Fitting a nanobody to an SS18 N-terminal domain

A surface that mixes charges, hydrogen-bonding groups and oily patches poses a chemical problem: a binder must cover the oily parts while giving the polar groups partners to replace the water they lose. Here that surface belongs to an SS18 N-terminal domain-containing protein from Percomorphaceae, and the binder is a nanobody with three binding loops, CDR1 to CDR3.

Target sequence: MSVAFPSARPRTKGEVTPQSIQKMLDENHHLIQCIMDYQSKGKTAECTQYQQILHRNLVYLATIADSNQNMQSPPSHPSPTHTS

Starting nanobody: QVQLQESGGGLVQAGGSLRLSCAASGHTSSILRIGWFRQAPGKEREFVGAIIWSDGKPSYADSVKDRFTISRDNAKNTVYLEMNNLKPEDTAVYYCAADTPDGGYGTGEDAYDYWGQGTQVTVSS

The two are predicted to dock like this:
């Protein structure tokens, strides 16, 4: 029996609230500032763990956005200027 | 595959100082950051601060940022929480936690997948 993709989406643990999302957005802002600072100094290796945390946060936010979109059907406009 | 052990808790008078230690063992190369959390009786667990494993740069919750310092000894797998000017409101069980790629997603404490057993800090007035 072949293994299906039973968990194509990332796992989530706790309750999703506007306050918890805002805290993660604040964290992402700080991570980005640290990454930009290291990059401006040519210290790209020092960015690695910041980028790993940021990437995981962004996947989490995208998973939440997809779940909300399944319950609502607003027009979607993928935009390269949007980050989160 | 990461084990954490807090130590250094105890009873201290208001205005005093205390340093907690978090010793990490096991697969410590996988650690992205170490976080400190605390839980007072009857309250939800609260983020205190964190430190990025590789560069030792800390961050703090607003409520403690002027009084608490997080650091790491690069030669050791140990993170410290220095608590100064302690107040009775700082009374809690303090936990250290490790964020690794093995864990799931989440905000706050949910991002951390390995936890110590906690150490009690009691600040008397």
């Amino acid at each position: 029996m072949s293994v299906a993709f039973p968990s194509a989406r990332p796992r989530t643990k706790g309750e999703v609230t506007p306050q918890s999302i805002q805290k993660m957005l604040d964290e992402n802002h700080h991570l980005i500032q640290c990454i930009m600072d290291y990059q401006s100094k040519g210290k790209t290796a020092e960015c690695t763990q910041y980028q790993q945390i940021l990437h995981r946060n962004l996947v989490y936010l995208a998973t939440i956005a997809d779940s909300n979109q399944n319950m609502q059907s607003p027009p979607s406009h993928p935009s390269p200027t949007h980050t989160s | 595959q990461v084990q954490l052990q807090e130590s250094g808790g105890g009873l201290v008078q208001a205005g005093g100082s205390l340093r907690l230690s978090c010793a990490a063992s096991g697969h410590t190369s996988s650690i992205l950051r170490i976080g400190w959390f605390r839980q007072a009786p009857g309250k939800e667990r609260e983020f205190v601060g964190a430190i990025i494993w590789s560069d030792g740069k800390p961050s703090y919750a607003d409520s403690v940022k002027d009084r608490f310092t997080i650091s790491r000894d690069n030669a050791k797998n140990t993170v410290y929480l220095e608590m100064n000017n302690l107040k009775p409101e700082d009374t809690a069980v303090y936990y250290c936690a490790a964020d690794t790629p093995d864990g799931g997603y989440g905000t706050g404490e949910d991002a951390y997948d390995y936890w110590g057993q906690g150490t009690q800090v009691t600040v008397s007035s």

Every structure and outcome here is computed, and nothing is measured in a laboratory. Numbering runs sequentially along each chain, without an antibody scheme. Edited residues always belong to the nanobody. Each variant is made from the best design so far and compared with it, and only an improvement is carried forward.

The first variant is Arg33Leu + Tyr105Val + Gly106Leu + Thr107Met. Arg33 in CDR1 forms a salt bridge with target Glu27. In CDR3, Tyr105 rests on target Arg56, Val59 and Tyr60, Thr107 meets target Ser20, Met24 and Tyr60, and Gly106 grazes the last two. Do these edits improve binding?

Prediction: No, they make it far worse. The model cannot place the nanobody reliably. Losing a salt bridge and an aromatic ring could both matter, but no single edit can be blamed.

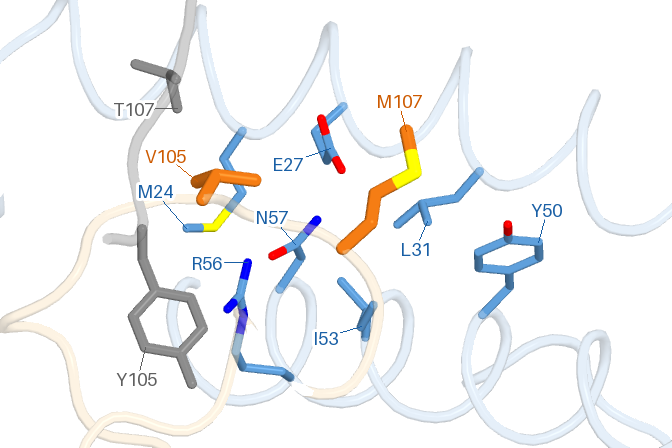
Tyr105Val and Thr107Met with target Met24, Ile53 and Arg56; old side chains are gray, new ones orange and target residues blue. The close-ups each come from a single predicted structure, whose polar contacts are dashed; some don't hold up in repeat predictions, and the text doesn't count them.

Next is Ser54Leu + Tyr105Phe. Ser54 in CDR2 hydrogen-bonds to target Gln49 through both side chain and backbone, while Tyr105 covers the patch around target Val59. Would this variant bind more weakly or more strongly?

Prediction: Probably neither; the two are roughly equal. Leu54 keeps the backbone bond and the packing, and Phe105 covers the same patch while also reaching target Pro6. Both hydroxyl groups seem dispensable here.

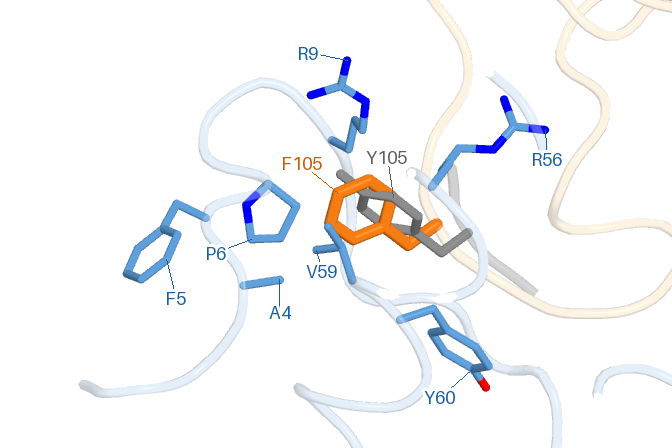
Tyr105Phe with target Pro6, Arg56, Val59 and Tyr60.

Consider Ser54Gln + Asp55Gln + Asp99Ile + Ala111Val. Ser54 hydrogen-bonds to target Gln49, and Asp55 to target Tyr38 and Tyr50. In CDR3, Asp99 forms a salt bridge with target Arg56, which Ala111 only brushes. Does this variant hold more tightly or more loosely?

Prediction: Far more loosely. No dependable complex emerges. Removing two acidic groups that each had partners is a plausible cause.

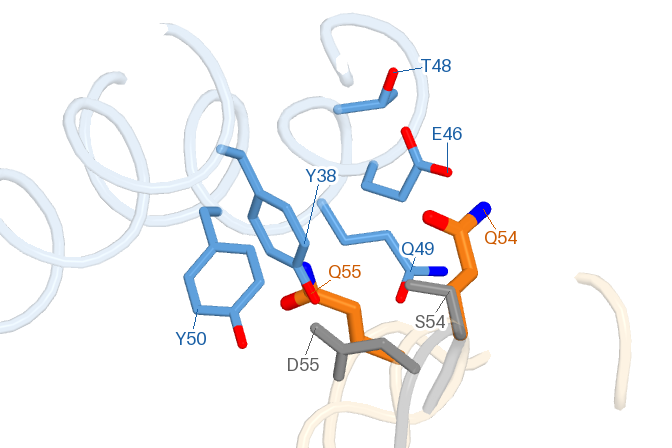
Ser54Gln and Asp55Gln, overlaid on the earlier pose, with target Tyr38, Gln49 and Tyr50.

Gly104Asp + Tyr105Phe changes two CDR3 neighbours. Gly104 makes only glancing contact with target Arg56, while Tyr105 lies against it. What is the effect on binding?

Prediction: Neutral. Phe105 preserves the ring's packing, again suggesting that the hydroxyl adds little. Asp104 just reaches target Lys13 and forms no salt bridge.

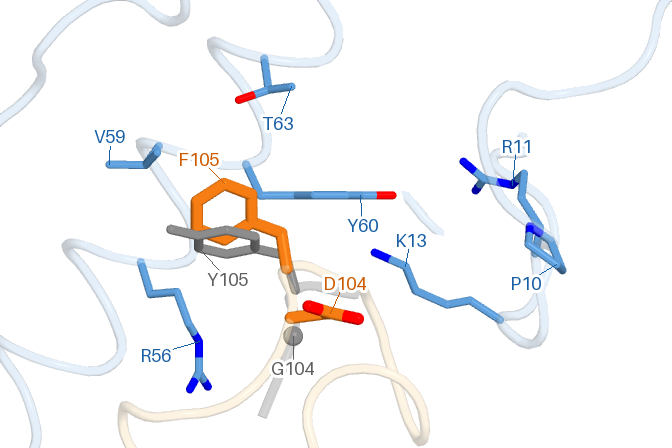
Gly104Asp and Tyr105Phe with target Lys13, Arg56, Val59 and Tyr60.

Gly103Asp puts an acid at a CDR3 position that has no lasting target contact. Which binds more strongly, this variant or the best design so far?

Prediction: Neither; they look equivalent. Asp103 gains a salt bridge with target Arg11. Water competes for exposed charges, which may be why the new pair brings no net benefit.

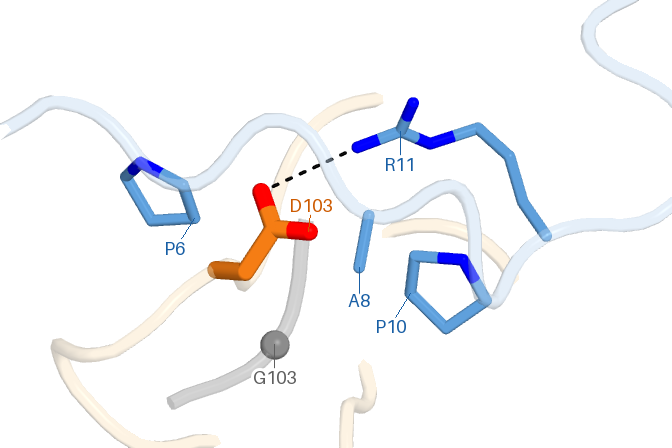
Gly103Asp with target Pro10 and Arg11.

Now take Leu32Ser + Tyr105Asp. Leu32 in CDR1 nestles against target Gln49, Gln52 and Ile53, and Tyr105 against target Arg56, Val59 and Tyr60. Do smaller, polar side chains improve binding?

Prediction: No, they make it much worse. The nanobody's placement becomes uncertain. Both edits remove nonpolar surface that covered the target's helix, a likely cost, though their shares cannot be separated.

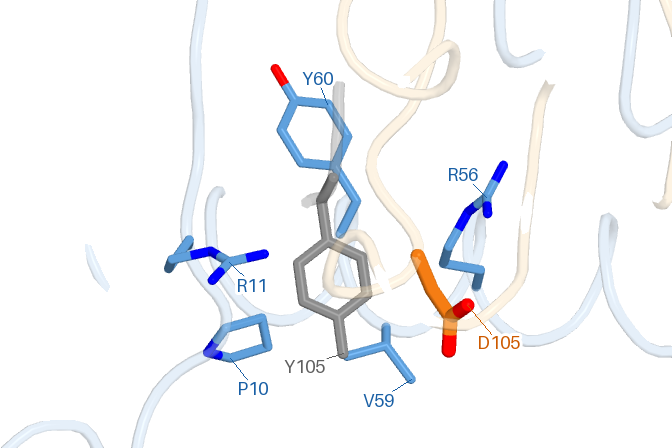
Tyr105Asp, overlaid on the earlier pose, with target Arg56, Val59 and Tyr60.

In Lys57Leu + Thr100Val, both old residues make hydrogen bonds: Lys57 in CDR2 to target Tyr38, and Thr100 in CDR3, through its backbone, to target Arg56. Would binding be weaker or stronger?

Prediction: Weaker, most likely. The model settles on no clear arrangement. Leucine cannot replace lysine's side-chain bond, whereas valine retains a backbone, so position 57 is the more obvious, though unproven, suspect.

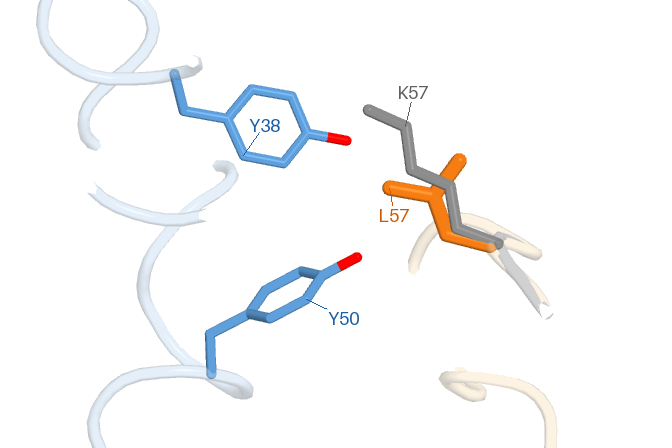
Lys57Leu, overlaid on the earlier pose, with target Tyr38 and Tyr50.

Asp99Ile now comes alone, replacing the acid paired with target Arg56. Does this variant bind more tightly or more loosely?

Prediction: Much more loosely. No reliable complex is found. Isoleucine cannot balance arginine's charge, so the salt bridge appears important. This edit could by itself account for the loss in the earlier variant that contained it.

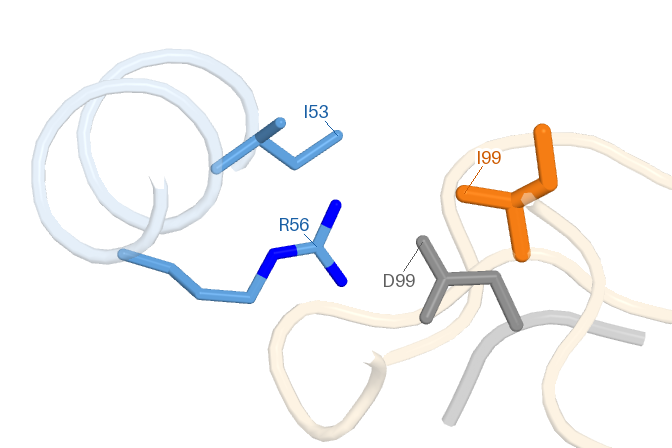
Asp99Ile with target Ile53 and Arg56.

Ser54Lys + Asp55Val + Lys57Tyr + Asp102Glu replaces the CDR2 residues that hydrogen-bond to target Gln49, Tyr50 and Tyr38, along with Asp102 in CDR3, which has no regular partner. What is the effect on binding?

Prediction: Negative. The new contacts are too uncertain to read. Disruption of CDR2's polar network is a reasonable guess.

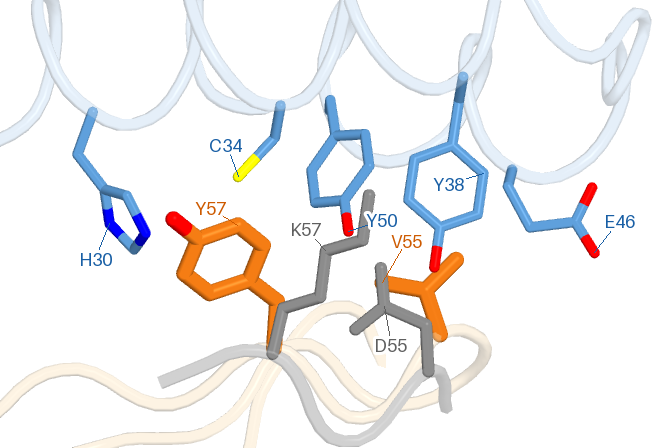
Asp55Val and Lys57Tyr with target Tyr38 and Tyr50.

Arg33Glu reverses a charge. Arg33 pairs with target Glu27 and leans on target Ile53, but it also sits near the target's positive Arg56. Which binds more strongly, the variant or the best design so far?

Prediction: The best design so far, by a wide margin. The variant has no convincing placement. Turning attraction to Glu27 into repulsion probably outweighs any relief near Arg56.

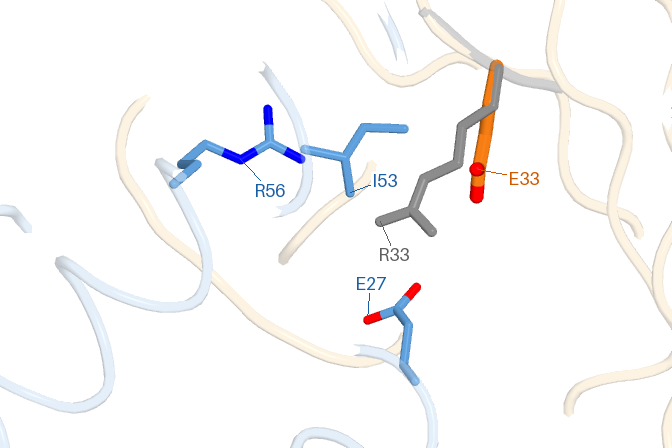
Arg33Glu, overlaid on the earlier pose, with target Glu27, Ile53 and Arg56.

Asp55Gln + Tyr105Phe alters the acid bonded to target Tyr38 and Tyr50, and the ring beside target Val59. Does the pair improve binding?

Prediction: No, it makes binding worse. The complex is poorly defined. Since Phe105 is tolerated in two earlier variants, suspicion falls on Gln55, whose longer, neutral side chain may suit the target's tyrosines less well.

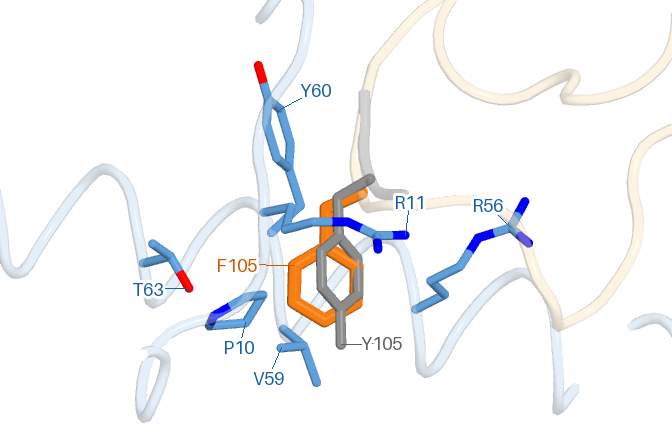
Tyr105Phe, overlaid on the earlier pose, with target Arg56, Val59 and Tyr60.

Leu32Ala + Ile52Val + Asp55Gly + Asp110Glu spans all three loops. Leu32 meets the helix around target Ile53, and Ile52 and Asp55 contact target Tyr50. Asp110 touches target Lys13 and hydrogen-bonds to the backbone of target Gly14. Would this variant be weaker or stronger?

Prediction: Most likely weaker. Its position on the target is unresolved. Three shortened side chains may leave gaps, and the part played by Glu110 is unknown. The starting nanobody remains the best design so far.

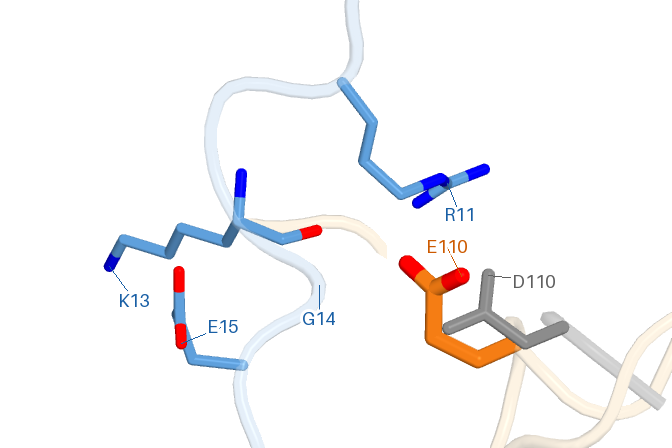
Asp110Glu with target Lys13, Gly14 and Glu15.

Asp110Phe exchanges that same CDR3 acid, beside target Lys13 and Gly14, for an aromatic ring. Is the hold tighter or looser?

Prediction: Tighter. Phe110 gives up the hydrogen bond but lies against both Lys13 and Gly14, and nanobody Tyr105 gains a backbone-to-backbone bond with Lys13. The broad ring may help seat this target loop against CDR3. The edit is carried forward.

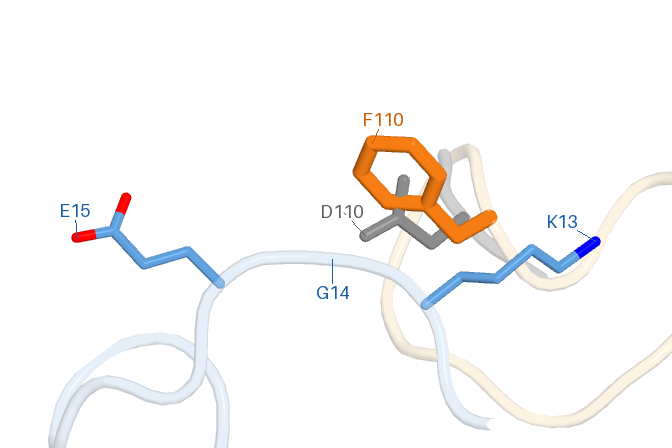
Asp110Phe with target Lys13, Gly14 and Glu15.

Leu32Met + Asp99Glu lengthens two side chains while preserving their character. Leu32 contacts target Gln49, Gln52 and Ile53, and Asp99 pairs with target Arg56. What is the effect on binding?

Prediction: Positive. Met32 trades contact with Gln49 for Arg56, Glu99 retains the salt bridge, and the backbone of nanobody Gly104 gains a bond to Arg56. A closer fit around that arginine may explain the gain. Both edits are kept.

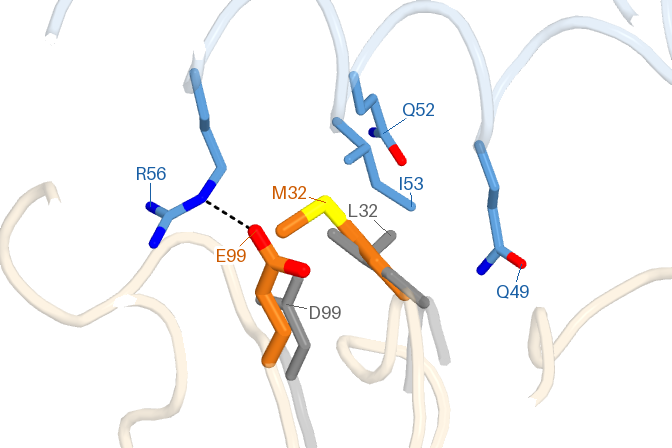
Leu32Met and Asp99Glu with target Gln52, Ile53 and Arg56.

Met32Ile + Ile52Tyr follows. Met32 lies on target Gln52, Ile53 and Arg56, and Ile52 in CDR2 on target Tyr50. Which binds more strongly, this variant or the best design so far?

Prediction: The best design so far, by a large margin. Tyr52 touches target Gln49, Tyr50 and Ile53, and nanobody Asp55 gains a bond to Gln49. However, Ile32 misses Arg56, and Gln49 loses its bond to the backbone of nanobody Ile31 and its packing with nanobody Ser54. The bulky tyrosine may displace its neighbours, though neither edit is tested alone.

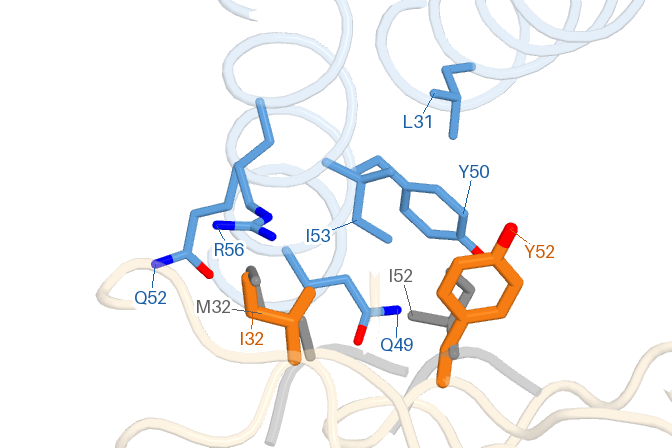
Met32Ile and Ile52Tyr with target Gln49, Tyr50, Ile53 and Arg56.

In Ser54Asn + Gly104Asp, the old serine hydrogen-bonds to target Gln49, and the glycine's backbone to target Arg56. Do these edits improve binding?

Prediction: Yes. Asn54 loses the side-chain bond, but both positions keep their backbone bonds. Asp104 settles against target Arg11 and Lys13, forming a salt bridge with Arg11, and the backbone of nanobody Gly103 now bonds to Arg56. Gly104Asp made no such bridge in the earlier, neutral pairing with Tyr105Phe, so its value may depend on the surrounding loop. Both edits are carried forward.

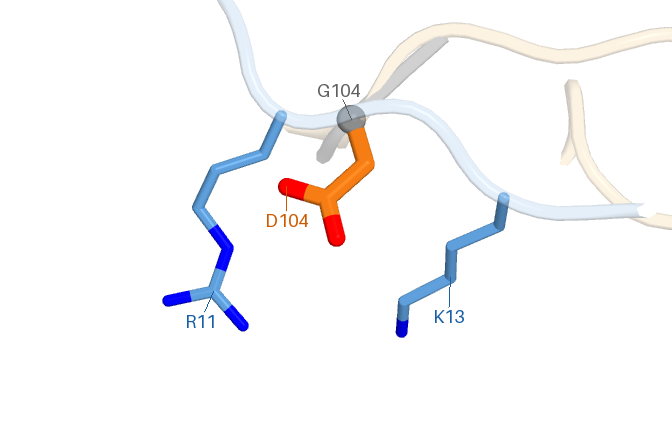
Gly104Asp with target Arg11 and Lys13.

Next is Lys57Arg + Pro101Arg + Gly106Leu + Phe110Val. Three of the old residues only skim the target at this stage: Lys57 near its Tyr38, Pro101 near its Arg56 and Gly106 near its Tyr60. Phe110 rests on target Lys13 and Gly14. Would binding be weaker or stronger?

Prediction: Far weaker, most likely. No trustworthy arrangement emerges. Replacing proline and glycine may reshape CDR3, and valine offers less surface than phenylalanine, but the cause is unresolved.

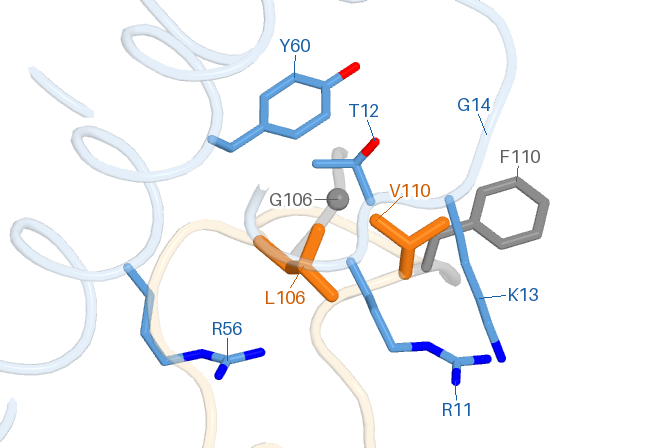
Gly106Leu and Phe110Val, overlaid on the earlier pose, with target Lys13, Gly14 and Tyr60.

Consider Met32Ile + Thr100Ile + Thr107Val + Glu109Arg. Met32 contacts target Gln52, Ile53 and Arg56, and the backbone of Thr100 bonds to that arginine. Thr107 meets target Ser20, Met24 and Tyr60, while Glu109 in CDR3 has no persistent contact. Does this variant bind more tightly or more loosely?

Prediction: More tightly. Ile32 trades Arg56 for target Gln49, Ile100 keeps the backbone bond, and Arg109 finds no steady partner. Val107 covers the same largely nonpolar patch, which may prefer a methyl to a hydroxyl. Target Arg56 also gains packing from nanobody Glu99 and a backbone bond from nanobody Pro101. All four edits are kept, and none can claim sole credit. Ile32 is tolerated here, which points to Tyr52 in the earlier loss.

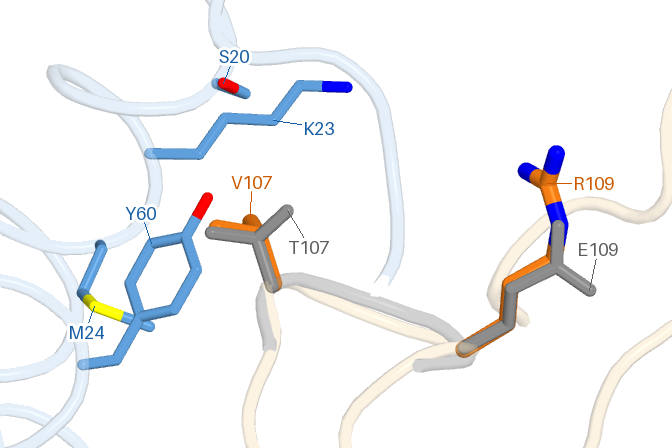
Thr107Val and Glu109Arg with target Ser20, Lys23, Met24 and Tyr60.

This last variant is the best overall and is predicted to bind far better than the start. It carries Leu32Ile + Ser54Asn + Asp99Glu + Thr100Ile + Gly104Asp + Thr107Val + Glu109Arg + Asp110Phe.

Final nanobody: QVQLQESGGGLVQAGGSLRLSCAASGHTSSIIRIGWFRQAPGKEREFVGAIIWNDGKPSYADSVKDRFTISRDNAKNTVYLEMNNLKPEDTAVYYCAAEIPDGDYGVGRFAYDYWGQGTQVTVSS

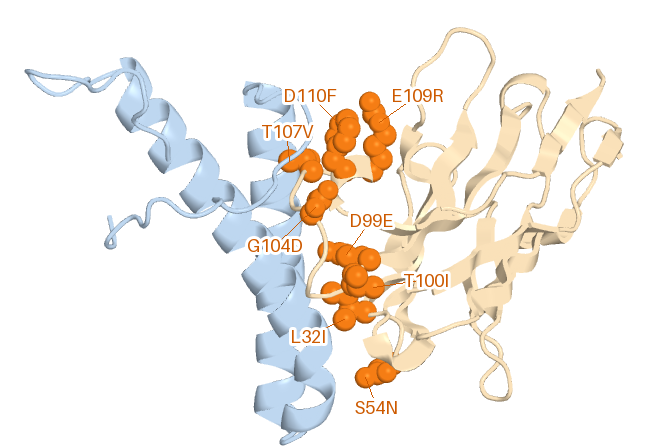
The final complex, with the target pale blue, the nanobody pale orange and side chains that differ from the start as orange spheres.

The predictions favor a binder that surrounds target Arg56 with an acid at position 99 and hydrogen bonds from the CDR3 backbone. They also favor keeping nanobody Arg33 opposite target Glu27, nanobody Asp55 and Lys57 by the target's Tyr38 and Tyr50, and backbone bonds from CDR1 and CDR2 to target Gln49.

Against the target's helices, the favored nanobody residues are a sizeable nonpolar side chain at 32, isoleucine at 52, an aromatic ring at 105 and a compact side chain such as valine at 107. Against the target's loop from Arg11 to Gly14, they are phenylalanine at 110, the only improvement shown by a lone edit, and, in a suitably arranged CDR3, aspartate at 104.

The predictions argue most directly against reversing the charge at 33 or replacing the acid at 99 with a hydrocarbon. On the less certain evidence of combined edits, they also discourage replacing Asp55, shrinking 32 or 105, and adding bulk at 52 or 106.